The surface this antibody Fv covers is a patchwork of helix and loop on a DUF3263 domain-containing protein from Nocardioidaceae, where exposed hydrophobic side chains sit among charged ones. Every structure and outcome here is a model's prediction rather than a measurement, and real binding may differ.

Here is the target: MHGPEDQLSDLDREILAFEEDWVSHAGTKDEAVRARFDLTPTGYHQLLNRLIDLPAAEAHAPRLVRRLRRRRTARHEERSARRSATS

And here is the starting Fv: VH: EVQLVESGGGVVQPGGSLRLSCVASGFTLSDYVMNWVRQAPGKGLEWVAFVGRGGKPKYYAESVRGRFTISRDDSKNTVFLQMDSLRPEDTAIYYCAKDSSKDLDNISAIVFDHWGQGTLVTVSS VL: QSALTQPASVSGSPGQSITISCTGTTSDLGYALGISWYQQHPGKAPKAIIFDVSKRPSGISNRFSGSKFGNTASLTISGLQAEDEADYYCAAFFDLSYILFGGGTKVTVL

Backbone model:
């Protein structure tokens, strides 16, 4: 088996480190993402959503990945609830 | 209209260095991320390096990490690939490739939508 | 270094349809965010013909179509024409720092 196939890319590692170190302060995360990665919020979240579903990411940072998956699920449920309330 | 013209290829011995240039025209280079892709003679395509807008971030294939440096000078509409510690397996045509997306808003839709003609690098003793 | 498997060659007669497969593992293709296909005529640079699995860039004939099912992406060329004779490469995008190409398929028009 090719050993790097289950390993994280450089960008994957940088995103996980950013998420590990990021503390929920004021709403400047989108600005920090733009400065660090040159990504829009939409592009960043595409990469993050793929990343946290990877077995290698969970193996690397299981508590972080589990927390991020829960936050994704909670945001999805909140958006669905808002659309139902306004329809 | 969109054109990418690579130059700087040549014959070099193992351990040598080359600097490739890619001159862009027909679009605003500073709006786009840029890549290098190579193709060994008679072989397939291999992604080599990426540079973000404004010169950061930079990413490299494992095969070239630590030996190659991608850079850009948007005031000259030019992307560069500095290749050091060259090996025979680096022998290839090197293409400069433009990504389709300006702001990286939809990663799934990224595609190398324009390519240069390529410049040949031969590493042999 | 091709992690994506394509047949070495595929052939067809003018007017027929052919399909080129691009197969990887779940890690090498299943988790890909995007799939693109490139056509390369001899001595020429590659040209994008499919992106985002199934979309065509402006100017690309609707005879070219793409799909993905599980760990296999496919390119179909319908109404095969002589000018379709070329090499074809699939590419999988996982993020900005990791892009895989297939080994390429030579299409011959009989």
């Amino acid at each position: 088996m090719h050993g790097p196939e289950d390993q994280l890319s450089d960008l994957d590692r940088e995103i996980l480190a950013f998420e590990e170190d990021w503390v929920s302060h004021a709403g400047t995360k989108d600005e920090a993402v733009r400065a660090r990665f040159d990504l829009t919020p939409t592009g960043y979240h595409q990469l993050l959503n793929r990343l946290i579903d990877l077995p290698a990411a969970e193996a690397h940072a299981p508590r972080l990945v589990r927390r991020l998956r829960r936050r994704r699920t909670a945001r999805h449920e909140e958006r669905s609830a808002r659309r139902s309330a306004t329809s | 209209e969109v054109q990418l013209v690579e130059s700087g290829g040549g014959v070099v011995q193992p351990g040598g260095s080359l600097r490739l240039s890619c001159v862009a025209s027909g679009f605003t280079l500073s709006d786009y991320v840029m890549n290098w892709v190579r193709q060994a003679p008679g072989k397939g395509l291999e992604w080599v390096a990426f540079v973000g807008r404004g010169g950061k971030p930079k990413y490299y294939a494992e095969s070239v990490r630590g030996r190659f440096t991608i850079s850009r000078d948007d005031s000259k509409n030019t992307v560069f690939l500095q290749m050091d510690s060259l090996r025979p397996e680096d022998t290839a045509i090197y293409y400069c490739a433009k990504d389709s997306s300006k702001d990286l808003d939809n990663i799934s839709a990224i595609v190398f939508d324009h390519w240069g003609q390529g410049t040949l690098v031969t590493v042999s003793s | 270094q091709s992690a994506l498997t394509q047949p070495a060659s595929v052939s067809g007669s003018p007017g027929q349809s052919i399909t080129i497969s691009c197969t990887g593992t779940t890690s090498d293709l299943g988790y890909a965010l995007g799939i693109s296909w490139y056509q390369q005529h001899p001595g020429k640079a590659p040209k994008a013909i499919i992106f985002d699995v199934s979309k065509r860039p402006s100017g690309i004939s609707n005879r070219f179509s793409g799909s993905k099912f599980g760990n296999t992406a496919s390119l179909t060329i319908s109404g095969l024409q002589a000018e379709d004779e070329a090499d074809y490469y699939c590419a999988a995008f996982f993020d900005l720092s990791y892009i895989l190409f297939g080994g390429g398929t030579k299409v011959t028009v009989l």

Numbering runs sequentially along each chain. Binder residues carry VH or VL, and unlabelled residues belong to the target. At the outset, CDR-H2 meets D10, L11, F37 and D38, CDR-H3 lies along L39 to L47, and the VL loops reach S9, L11, L47, R50, L54 and P55. Each trial is compared with the incumbent, the best design so far.

We begin with VH D105->N/VH N106->D/VL D95->T, where the predicted interaction weakens. In CDR-H3, VH D105 and VH N106 normally hydrogen-bond to T40 and Q46, while VL D95 in CDR-L3 forms a salt bridge with R50. The variant has no reliable pose, so we cannot apportion the loss.

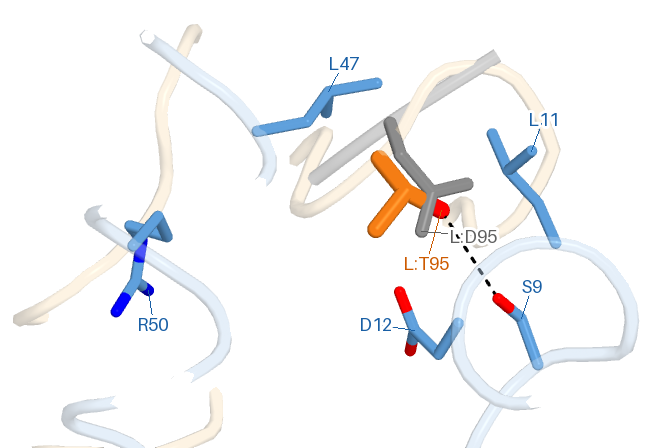
VL D95->T is shown near S9, L11, D12, L47 and R50, with the old side chain gray, the new one orange and target residues blue. Each close-up shows one of several predicted models, with close polar atoms joined by dashes; the text follows the consensus of the predictions, so the two can differ.

For VH V33->Y/VH D103->R/VL D95->N, predicted affinity rises sharply. VH V33 in CDR-H1 makes no lasting contact, but tyrosine reaches D38 and hydrogen-bonds to its backbone. VH R103 gives up the aspartate's contact with T40. VL N95 loses the R50 salt bridge, yet turns a like-charge encounter with D12 into a hydrogen bond. Tyrosine and asparagine both look helpful, though neither gain is isolated. This becomes the incumbent.

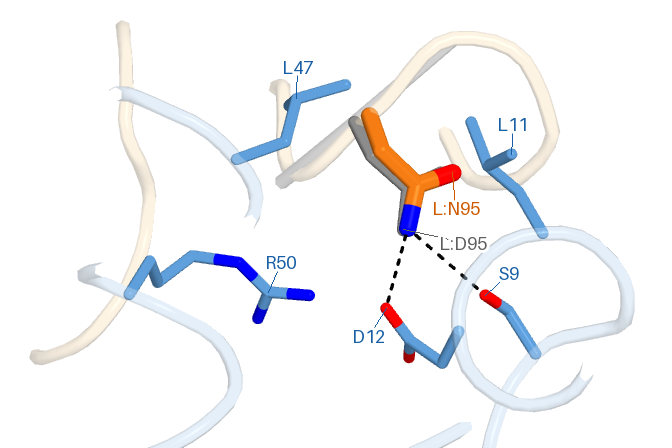
VL D95->N is shown with S9, L11, D12, L47 and R50.

Next comes VH R53->Y/VH I107->E/VL S97->L, and computed affinity worsens greatly. No dependable pose emerges. The edits remove VH R53's salt bridge to D38, put a charge where VH I107 rests against G43 and L47, and delete the hydroxyl of VL S97, which hydrogen-bonds to S9 and the L11 backbone. Any of these could be costly.

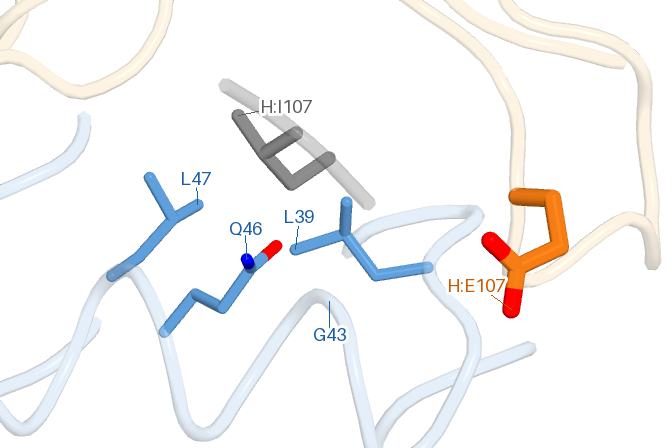
VH I107->E is laid onto the incumbent's pose beside L39, G43, Q46 and L47.

The binder bearing VH P57->D is expected to stick far less well than the incumbent. This CDR-H2 proline lies against F37, whereas aspartate forms a salt bridge with R36. Nearby, VH R53 loses its packing and backbone hydrogen bond with D38. The new charge pair apparently cannot repay that lost fit.

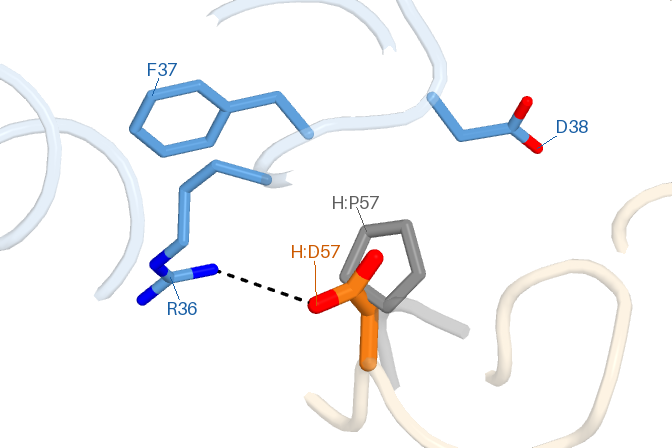
VH P57->D is shown with R36, F37 and D38.

The VL S27->K mutant should, by the model, bind more avidly. Serine in CDR-L1 only grazes H2 and G3, while the longer lysine settles against Q7. No salt bridge appears, so reach may explain the gain. The edit joins the incumbent.

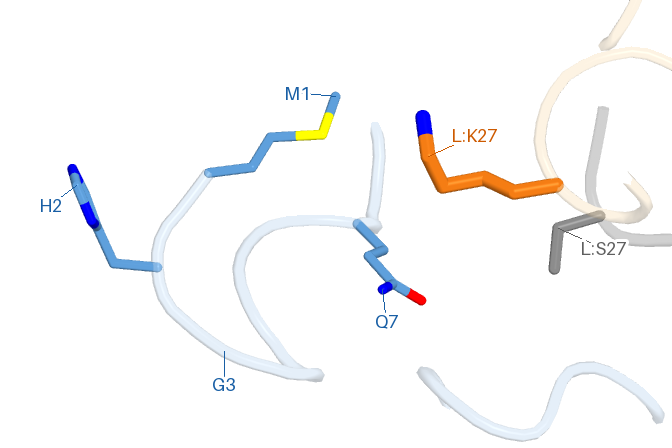
VL S27->K is shown with M1, H2, G3 and Q7.

In the VL N95->T variant, the modelled interaction is much weaker. Threonine keeps the hydrogen bond to S9 but loses the one to D12, along with the packing against L11 and L47. Being neutral and polar seems insufficient without asparagine's reach and shape.

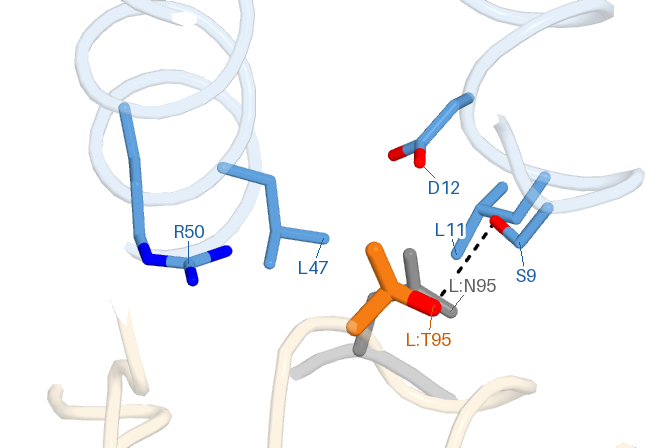
VL N95->T is shown with S9, L11, D12, L47 and R50.

With VH Y59->D/VL Y31->I/VL L33->Q, predicted affinity falls steeply. In the incumbent, VH Y59 covers L11 and hydrogen-bonds to E14, VL Y31 covers L54 and P55, and VL L33 leans on R50. The variant's placement is uncertain, but losing both rings and adding an acid near E14 plausibly hurts.

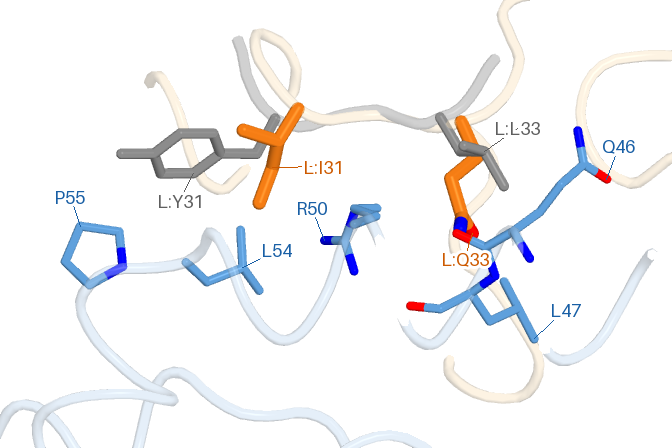
VL Y31->I/VL L33->Q is laid onto the incumbent's pose beside Q46, L47, R50, L54 and P55.

We try VH L29->F/VL K27->S/VL Y31->R, and computed affinity worsens. VH position 29 has no steady contact either way, and reverting VL K27 gives up Q7. VL R31 keeps the backbone hydrogen bond to R50 and adds one to the D53 backbone, but leaves L54 and P55. Either VL edit could account for the decline.

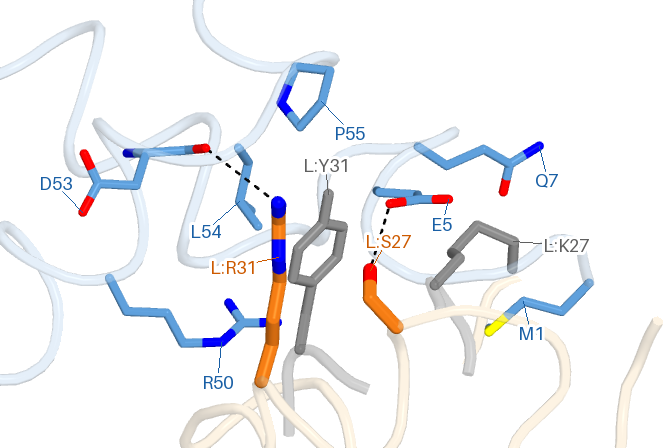
VL Y31->R/VL K27->S is shown with M1, E5, Q7, R50, D53, L54 and P55.

The binder bearing VH L104->Y/VH N106->Y/VL Y31->N is predicted to hold on far more weakly. Bulky rings replace the CDR-H3 residues that hydrogen-bond to T40 and Q46, while the ring over L54 and P55 disappears. Without a trustworthy pose, crowding and lost packing remain guesses.

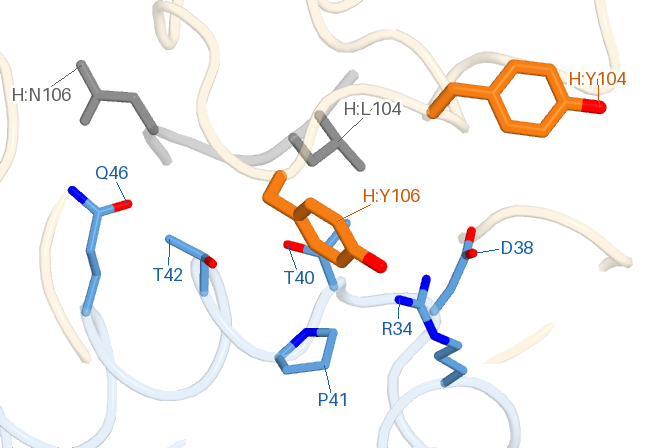
VH L104->Y/VH N106->Y is laid onto the incumbent's pose beside R34, D38, T40, P41, T42 and Q46.

The VH L104->V/VH N106->Y/VL S97->Q mutant is expected to bind far less avidly. VH V104 and VH Y106 merely brush T40 and Q46, and the hydrogen bonds there vanish. VL Q97 trades its hydrogen bond with S9 for new ones with D10, which seemingly cannot compensate.

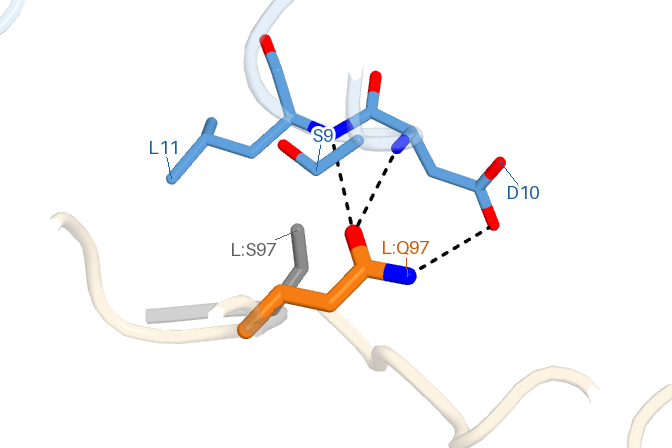
VL S97->Q is shown with S9, D10 and L11.

In the VL L96->I variant, the predicted interaction weakens. Both isomers nestle against L11 and L39, but neighbouring VL S97 loses its hydrogen bonds to S9 and the L11 backbone. Branching closer to the backbone may shift CDR-L3, outweighing the packing VH Y59 gains on D10 and E14.

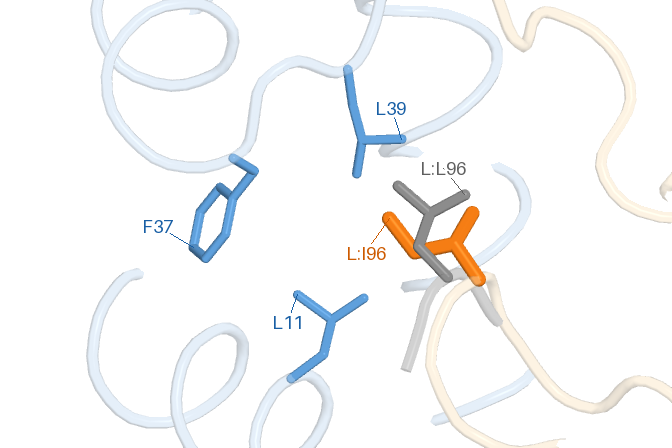
VL L96->I is shown with L11, F37 and L39.

For VL K27->A/VL Y31->A/VL S97->G, modelled affinity drops sharply. VL A27 touches E5 instead of Q7, VL A31 retains only its backbone hydrogen bond to R50, and VL G97 has no lasting contact. Together, the trimmed side chains appear to supply much of the VL grip.

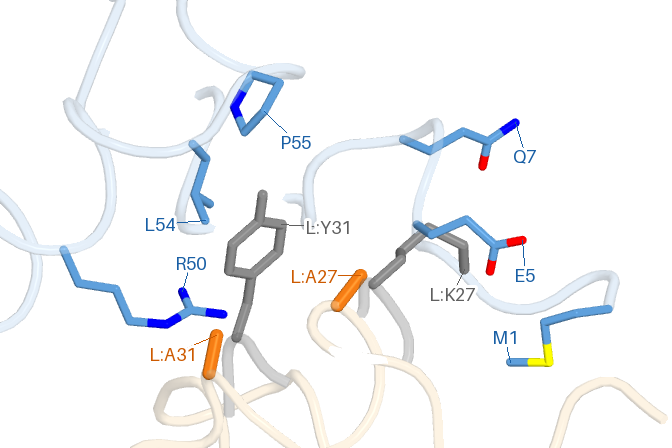
VL Y31->A/VL K27->A is shown with M1, E5, Q7, R50, L54 and P55.

Now take VH Y33->S/VH L104->Q/VL L33->F, where computed affinity worsens greatly. Serine probably cannot reach D38 as VH Y33 does, and the other edits alter residues touching T40 and R50. The pose is too uncertain to single out a cause.

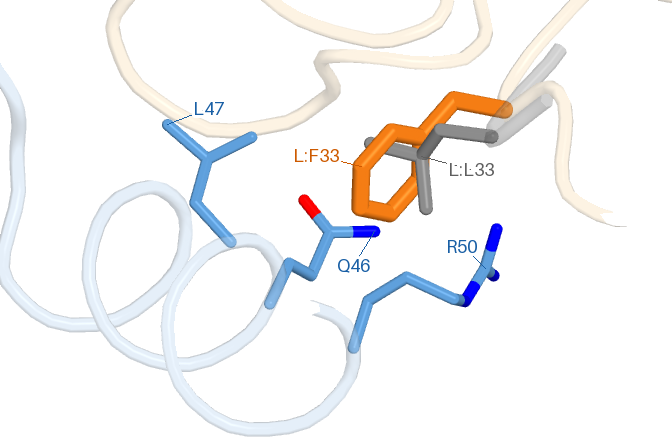
VL L33->F is shown with Q46, L47 and R50.

The binder bearing VH L104->K/VL F94->P/VL S97->Y is predicted to stick far less well. Lysine brings charge beside T40, proline replaces a ring resting on R50, and tyrosine fills serine's spot by S9 and L11. The model cannot place this variant confidently, so a distorted CDR-L3 is only a possibility.

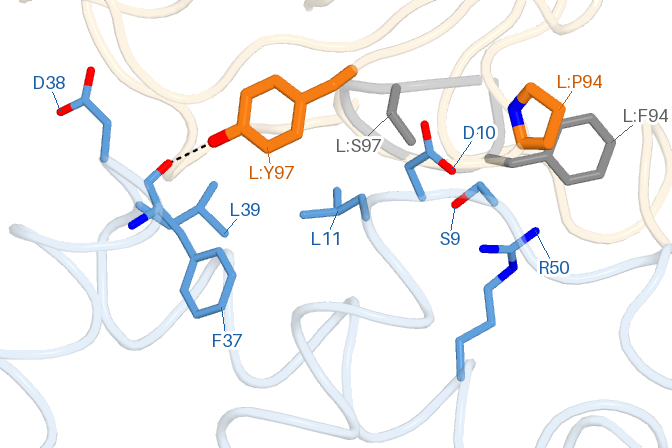
VL F94->P/VL S97->Y is shown with S9, D10, L11, F37, D38, L39 and R50.

The VH Y59->W/VL N95->V/VL L96->I mutant is expected to bind much less avidly. All three positions normally touch L11. Tryptophan lacks tyrosine's hydroxyl for E14, and valine's side chain cannot hydrogen-bond to S9 or D12, though no reliable pose confirms these explanations.

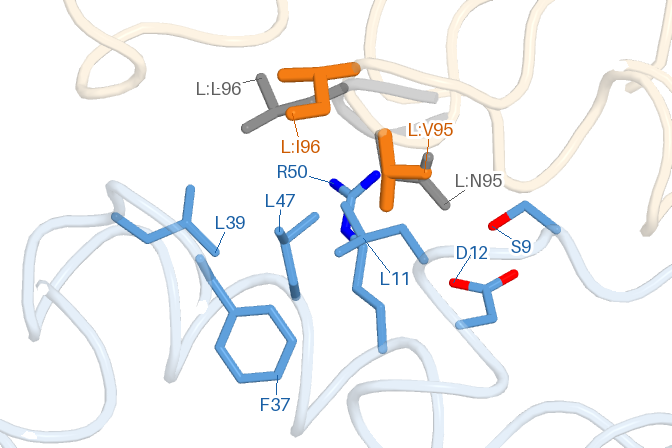
VL N95->V/VL L96->I is shown with S9, L11, D12, F37, L39, L47 and R50.

In the VL N95->H variant, the predicted interaction is much weaker, and the pose is again unresolved. Histidine can hydrogen-bond, but its ring may not fit where asparagine sits among S9, L11, D12 and L47. Like threonine, it suggests that precise geometry matters here.

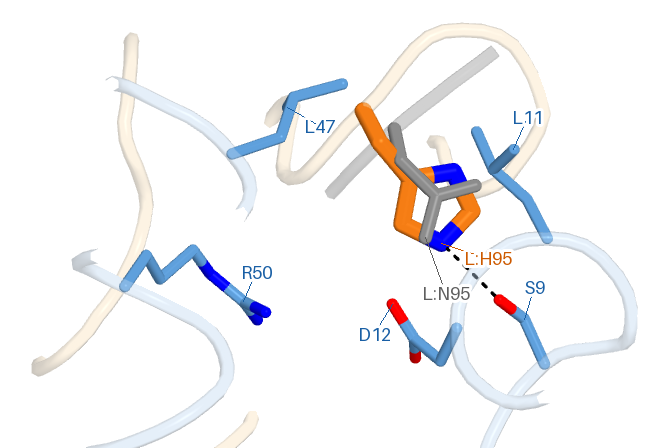
VL N95->H is shown with S9, L11, D12, L47 and R50.

With VH D105->E/VL D28->L/VL L96->I, predicted affinity rises. Either acid at VH 105 only skims T40, T42 and Q46. VL D28 has no steady contact, whereas leucine lies against P4 and E5 and hydrogen-bonds to E5 through its backbone. VL I96 still meets L11 and L39, VL S97 again loses its hydrogen bonds, and VL K27 leaves Q7. Since VL L96->I loses on its own, VL L28 is the likeliest source of the gain, though it is not isolated. All three edits carry forward.

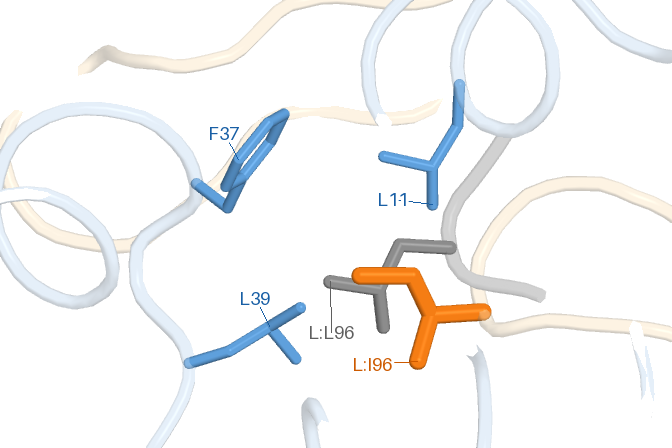
VL L96->I is shown with L11, F37 and L39.

That incumbent is the best design overall, with a confidently modelled interface and far stronger predicted binding than the start. It carries VH V33->Y/VH D103->R/VH D105->E and VL S27->K/VL D28->L/VL D95->N/VL L96->I.

Here is its sequence: VH: EVQLVESGGGVVQPGGSLRLSCVASGFTLSDYYMNWVRQAPGKGLEWVAFVGRGGKPKYYAESVRGRFTISRDDSKNTVFLQMDSLRPEDTAIYYCAKDSSKRLENISAIVFDHWGQGTLVTVSS VL: QSALTQPASVSGSPGQSITISCTGTTKLLGYALGISWYQQHPGKAPKAIIFDVSKRPSGISNRFSGSKFGNTASLTISGLQAEDEADYYCAAFFNISYILFGGGTKVTVL

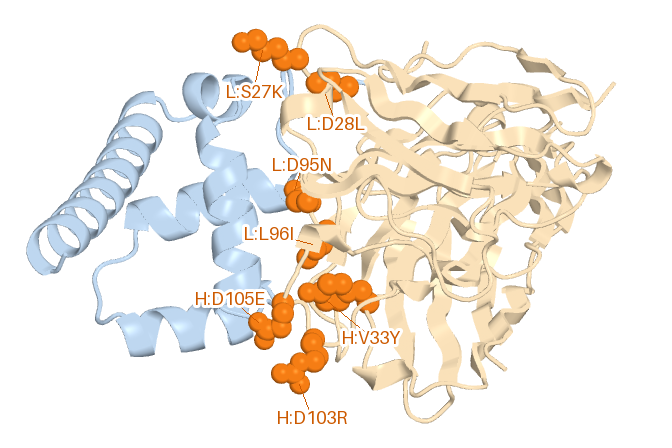
The whole final complex shows the target in pale blue, the binder in pale orange and the side chains that differ from the start as orange spheres.

So what does this target want? The clearest predicted preferences, from single edits, are asparagine at VL 95 to link S9 and D12 while touching L11 and L47, proline rather than aspartate at VH 57 against F37, and lysine over serine at VL 27. VL 96 offers a hydrophobic side chain to L11 and L39, with leucine favored when compared alone.

More tentatively, the predictions favor tyrosines at VH 33 for D38, VH 59 for L11 and E14, and VL 31 for L54 and P55. They also favor keeping VH R53 opposite D38, VH L104 and VH N106 at T40 and Q46, and hydrophobic VH I107 against L47, with leucine at VL 28 beside P4 and E5. They disfavor acids beside the target's own acids, threonine or histidine at VL 95, and trading close nonpolar packing for a new charge pair.